# Tuning a minibinder against a ZC3H12A-like endoribonuclease

The target is a ZC3H12A-like endoribonuclease from Phlebotomus, or possibly one domain of it.

Target sequence: MKNRVSVPRKANNALKSKRRTTIGRTKTSKISRKRKTLQGIQLSGRLSKSLVVIDGTNVAMTYGHGSVFSVRGIQIALQKLKSLNKEAIAIVPQKTMKKIYTDNHSLIHSLADAGDVLCAPGKNLPNGTITECNPERFILDAAYYYDGNVLSNSEFDKIAHEKQEWKNLIQSGRIQKYQFNGNELVLL

Starting binder: DFDKEVYEKYEKEFEKVFKEAEKTGDEKKAKLVKAYMIELPYVFMVYGIDELKDLVKKAKKDLGIVNQ

A model of the two together, with the target as the first chain:
Amino acid sequence: MKNRVSVPRKANNALKSKRRTTIGRTKTSKISRKRKTLQGIQLSGRLSKSLVVIDGTNVAMTYGHGSVFSVRGIQIALQKLKSLNKEAIAIVPQKTMKKIYTDNHSLIHSLADAGDVLCAPGKNLPNGTITECNPERFILDAAYYYDGNVLSNSEFDKIAHEKQEWKNLIQSGRIQKYQFNGNELVLL
Amino acid sequence: DFDKEVYEKYEKEFEKVFKEAEKTGDEKKAKLVKAYMIELPYVFMVYGIDELKDLVKKAKKDLGIVNQ
């Protein structure tokens, strides 16, 4: 028996392997230039640091106890992520830009004007109405394109199967869960 | 594909705006153009070139870019 005293295949240290969620760590100051292909188009990934895509409806309704779309909940989430040195953008339905669908019309418009809130895109129809994408699809695509995480308590189970990249994103622990403790957002 | 080349030109144009805003410390413009850049690929791939052109027109107006 010829024995190699060393353990050659244990040279790999997997202790620094992929974490499921890393939002609480502020070490990523360099952008990955790795391009992603979607339907044959090379995506640039031009963002300069880790992106967190906030599920605006989930956060706003959670803060509003399931009955009010609370813009303050979104503001708290944005402030929390900024304190952790994360880039963040909240995705909301287009209807929430109307007074009757939100508790603070002026605040959500101010956040949108500042680039902190982005409405899920829509398509103009010939009859003058706008069809809107499902915000969850846009949320998952944005996180995928920019190698970001998602802030949401949603399982995304109704749509997770539609794309392998979404399924992988969800299963790899890139959906950061949270809870509110009063006016403080706590990452779980 | 010609539409893909048009998309890539728009993306590069907004990337240049983003980098200039970062360089000059214009944080509001940098955040706003970044928001539009997140929207660009989805609108092109899901809704097509005509909706992309409408988005770019709106973004340039909001960013104060009138020459493109």

Every structure and effect on binding described here is a computed prediction, not a measurement.

## Lys34→Gln

Would you expect Lys34→Gln to push the binder's affinity up or down? Up, by prediction. In the binder's second helix, Lys34 rests against the target's Leu47 and forms a salt bridge with its Glu87. Glutamine keeps both neighbours but trades the bridge for a hydrogen bond. The binder also resettles, bringing its Glu11 into hydrogen-bonding range of the target's Ser44 backbone. A neutral side chain may simply sit better here, and this mutant becomes the running best.

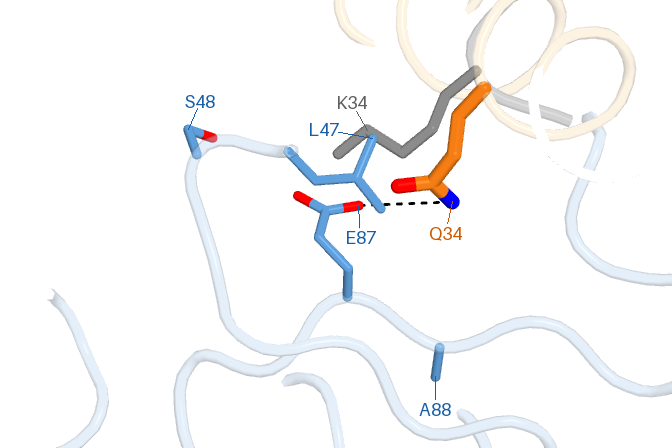
Lys34→Gln, with the old side chain in gray, the new one in orange, and target residues including Leu47 and Glu87 in blue. Dashes in these pictures mark polar contacts in a single prediction; a bond that most other predictions lack is treated as absent in the text.

## Met37→Asn

Is the Met37→Asn mutant predicted to be the better binder? No, far worse. The backbone of Met37, in the second helix, hydrogen-bonds to the target's Tyr146. Asparagine only grazes that residue and nearby Arg46. As the binder moves, its Glu11 and Pro41 lose the target's Ser44 and Tyr145, respectively. Since the lost bond at position 37 belongs to the backbone, methionine probably helps indirectly, by seating the helix.

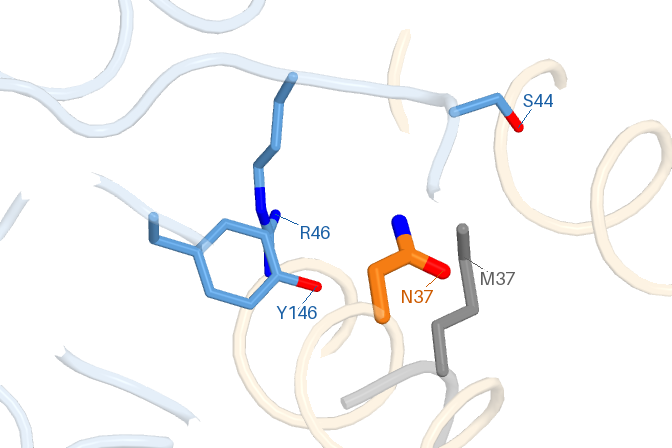
Met37→Asn beside the target's Ser44, Arg46 and Tyr146.

## Met37→Tyr

How would Met37→Tyr change the binder's engagement with the target? It is predicted to weaken it severely. No reliable binding arrangement emerges, so there are no new contacts to interpret. With both a small polar group and a bulky ring faring badly, the site seems to suit methionine's flexible, nonpolar chain. Met37 stays.

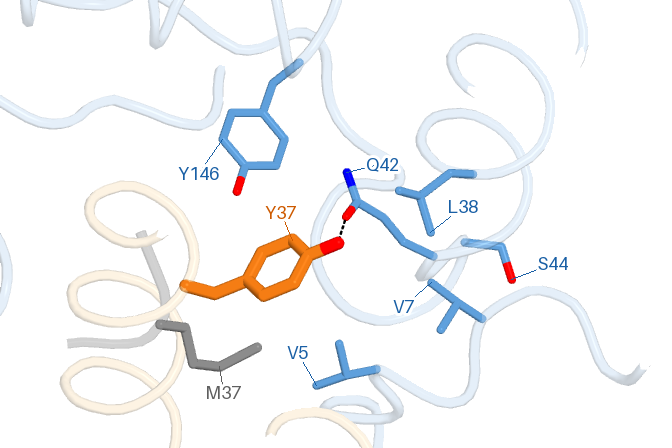
Met37→Tyr, with target residues including Leu38, Gln42, Ser44 and Tyr146.

## Asp54→Lys

Does Asp54→Lys sacrifice binding strength? No, predicted strength improves. Asp54, in the third helix, has no lasting contact with the target, and lysine merely brushes the target's Asn124. The clearer change is a turn away, where the binder's Glu51 gains hydrogen bonds to the side chain and backbone of Asn124. Replacing a nearby negative charge with a positive one may help position that glutamate. Lys54 joins Gln34 in the running best.

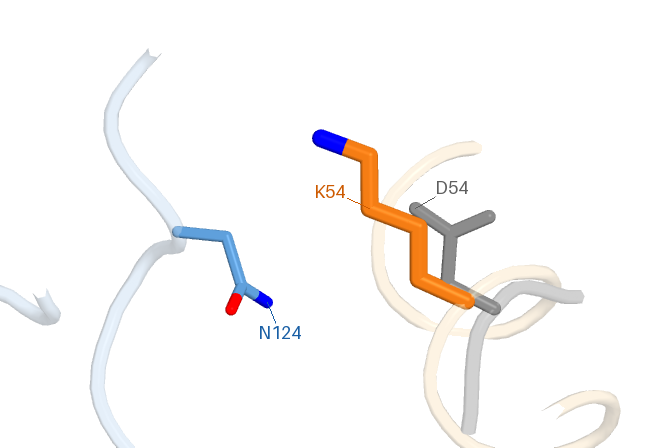
Asp54→Lys near the target's Asn124.

## Glu22→Lys

Is the Glu22→Lys mutant a stronger binder than the running best? No, it is predicted to be weaker. Glu22, in the first helix, hydrogen-bonds to the target's Ser48, whereas lysine forms a salt bridge with the target's Glu87. The binder's Phe18 gains contact with the target's Leu47, but its Lys31 and Gln34 lose their salt bridge and packing, respectively, with Glu87. The new lysine seems to compete for a partner already in use, so Glu22 is kept.

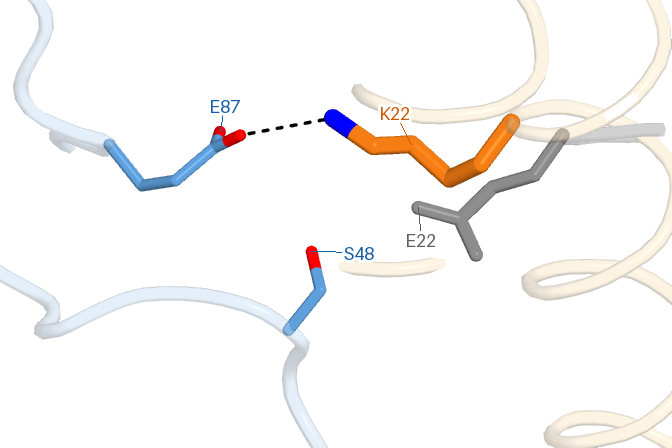
Glu22→Lys with the target's Ser48 and Glu87.

## Gln34→Ile

Which way do you think Gln34→Ile moves affinity? Neither way, the prediction suggests. Isoleucine cannot hydrogen-bond to the target's Glu87, but it nestles against that residue, Leu47 and now Arg46. The binder repositions: its Lys4 and Tyr7 leave the target's Ile41, while its Glu11 moves from the target's Ser44 to Ile41 and Tyr145. Glutamine's hydrogen bond thus looks dispensable, and shedding lysine's charge may be what matters. The running best keeps Gln34.

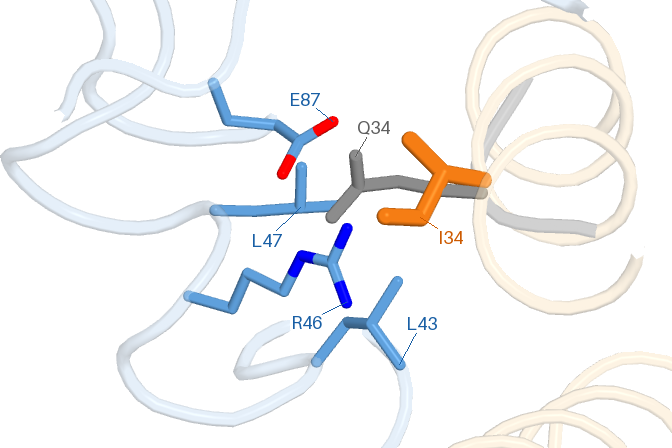
Gln34→Ile among the target's Leu43, Arg46, Leu47 and Glu87.

## Glu8→Arg

Does Glu8→Arg make a better binder in the prediction? No, a much worse one. Glu8, in the first helix, accepts a hydrogen bond from the backbone of the target's Gln42. Arginine, a donor, cannot play that role and only skims the target's Gly40. Positive charge may also be unwelcome near this lysine- and arginine-rich stretch of the target. The substitution is dropped.

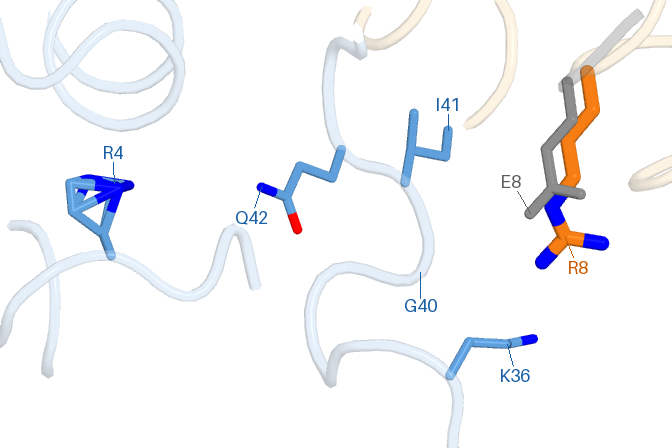
Glu8→Arg, with target residues including Lys36, Gly40 and Gln42.

## Glu51→Lys

What would Glu51→Lys do to engagement with the target? It weakens predicted engagement sharply. From the third helix, Glu51 lies against the target's Lys123 and Asn124 and hydrogen-bonds to the latter. Lysine holds on to neither, perhaps because Lys123 repels it. The binder shifts too, and its Ile38 exchanges the target's Leu51 for Leu118. Glu51 remains.

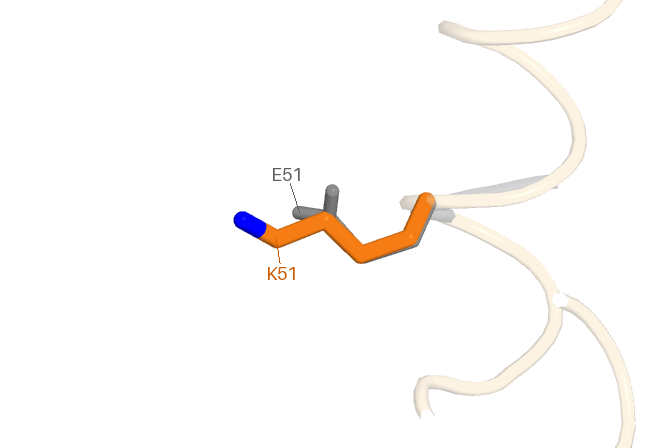
Glu51→Lys, with the old binder overlaid on the new pose and no target residue near enough to show.

## Tyr7→His

Does Tyr7→His cost binding strength? Yes, a great deal of predicted strength is lost. Tyr7, in the first helix, leans on the target's Ile41, while the smaller, more polar histidine makes only glancing contact with the target's Tyr145. With the binder displaced, its Lys4 also leaves Ile41, and its Glu11 and Glu15 lose hydrogen bonds to the target's Ser44. Tyrosine's larger ring probably steadies this helix against the target loop, and it stays.

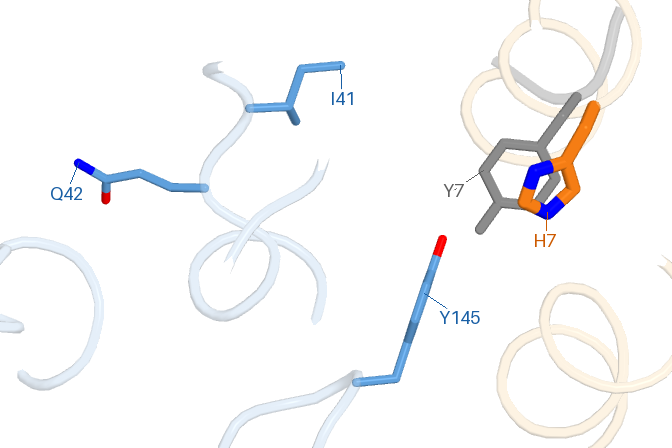
Tyr7→His with the target's Ile41, Gln42 and Tyr145.

## Phe44→Asp

Does the Phe44→Asp mutant bind more strongly than the running best? No, it is predicted to be far weaker. Phe44 reaches from the second helix to the same target residue, Ile41. With aspartate, the binder has no trustworthy placement at all. A short, charged side chain is likely a poor replacement for a ring covering a greasy surface, so Phe44 is retained.

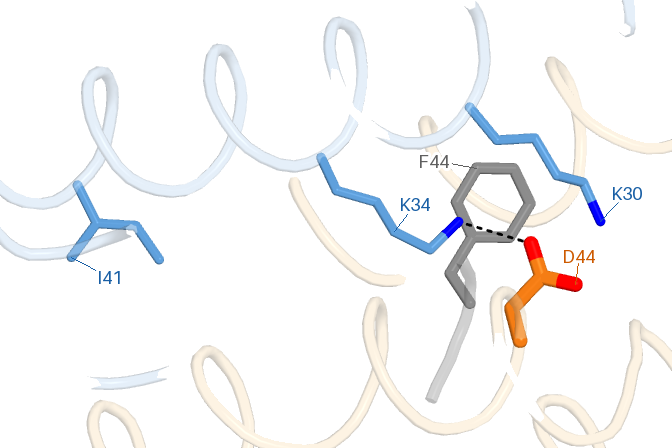
Phe44→Asp with the target's Lys30, Lys34 and Ile41.

## Glu39→Gln

What is your guess for Glu39→Gln: affinity up or down? The prediction says up. Both side chains lie against the target's Leu118 and Pro121 from the second helix. Glutamine has nearly the same shape but no charge, which plausibly suits these nonpolar neighbours. Packing also spreads elsewhere: the binder's Phe18, Ile38 and Pro41 pick up the target's Leu47, Phe138 and Tyr146, respectively. Gln39 is carried into the running best.

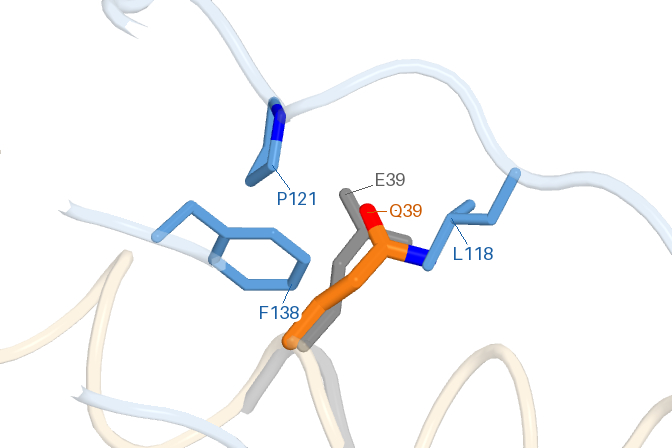
Glu39→Gln with the target's Leu118, Pro121 and Phe138.

## Met45→Lys

Is Met45→Lys predicted to give the better binder? No, a comparable one. Met45, in the second helix, touches the target's Leu38, and lysine preserves that contact, presumably through its long hydrocarbon stem. Its charge lands close to the target's Lys163, with no evident net penalty. With nothing gained, Met45 stays.

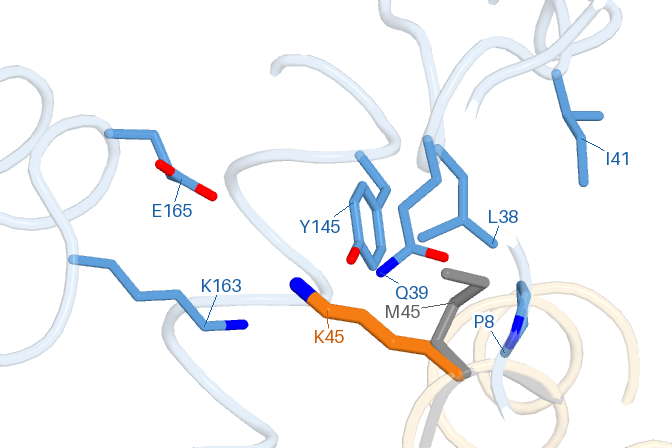
Met45→Lys, with target residues including Leu38 and Lys163.

## Lys9→Ser

How does Lys9→Ser affect engagement with the target? It leaves predicted engagement about the same. Neither residue makes a sustained target contact from this spot in the first helix. The binder's neighbouring Glu8 regains its hydrogen bond to the target's Gln42 backbone, which the running best now lacks, but that brings no clear benefit. Lys9 is kept.

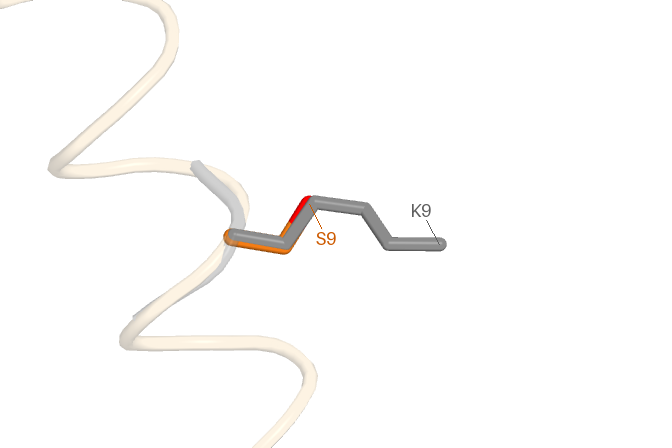
Lys9→Ser, with no target residue close enough to draw.

## Glu15→Lys

Does Glu15→Lys give up binding strength? No, predicted strength is roughly preserved. Glu15, in the first helix, rests against the target's Arg46, while lysine makes only faint contact with the target's Ser44. Reversing a charge beside arginine might seem costly, and the contacts do not explain why it is tolerated. The running best keeps Glu15.

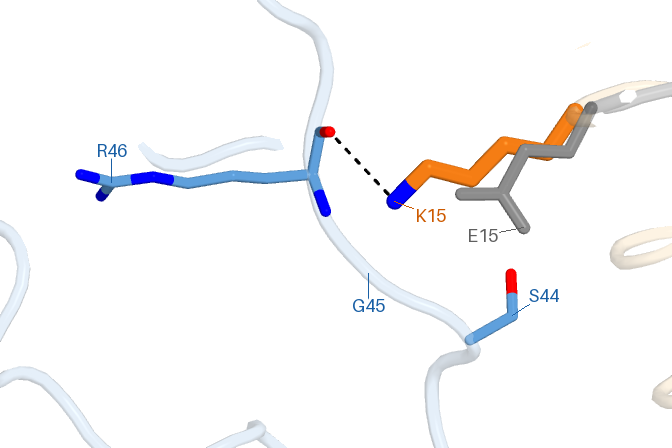
Glu15→Lys beside the target's Ser44, Gly45 and Arg46.

## Phe18→Met

Is the Phe18→Met mutant stronger than the running best? No, they are predicted to be about equivalent. Phe18, in the first helix, sits against the target's Leu47. Methionine has no persistent target contact, and the binder settles differently. The ring's contact therefore seems nonessential, though the substitution offers no reason to adopt it.

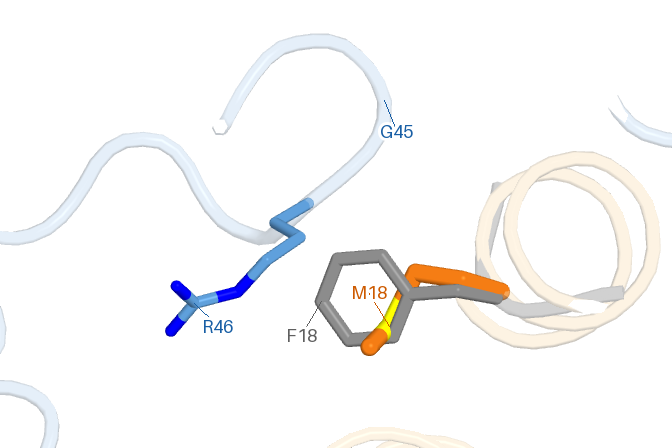
Phe18→Met, with the old binder overlaid on the new pose, near the target's Gly45 and Arg46.

## What this target wants from a binder

The best design overall carries Lys34→Gln + Asp54→Lys + Glu39→Gln. Its predicted binding is far better than the starting binder's, and its interface is modelled with confidence.

Final binder: DFDKEVYEKYEKEFEKVFKEAEKTGDEKKAKLVQAYMIQLPYVFMVYGIDELKKLVKKAKKDLGIVNQ

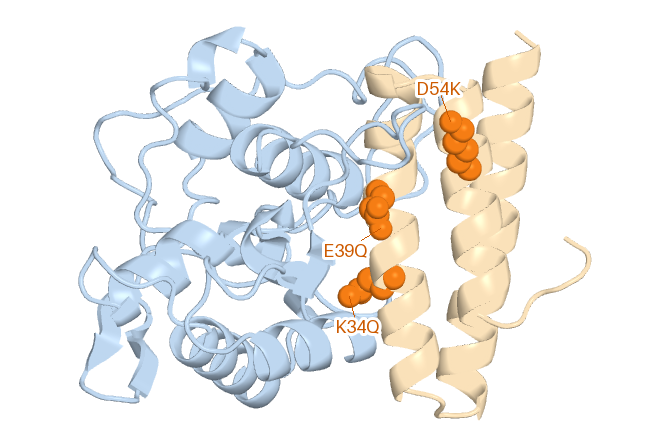
The final complex, with the target in pale blue, the binder in pale orange, and side chains that differ from the start as orange spheres.

The predictions favor a largely nonpolar core built on the binder's second helix. There, Ile38, Pro41, Tyr42, Val43 and Tyr47 cover a target surface that includes Ile89, Leu118, Pro121, Phe138, Tyr145 and Tyr146, although none of these binder positions is tested by substitution. Among those that are, the predictions favor large aromatic rings at 7 and 44 against the target's Ile41, and methionine at 37 beside its Tyr146. They also prefer uncharged side chains at 34 (glutamine or isoleucine) and 39 (glutamine).

Around that core, they favor glutamate at binder position 51, facing the target's Lys123 and Asn124, with lysine nearby at 54. Glutamate also beats the positive residues tried at 8 and 22. Binder positions 9, 15, 18 and 45 each tolerate the one replacement tried.

The changes to avoid, on these predictions, are positive charge at 8, 22 or 51, smaller and more polar residues at 7 or 44, and asparagine or tyrosine at 37. A new salt bridge is no guarantee of progress: the modelled gains here come from removing or reversing charges while the surrounding contacts improve.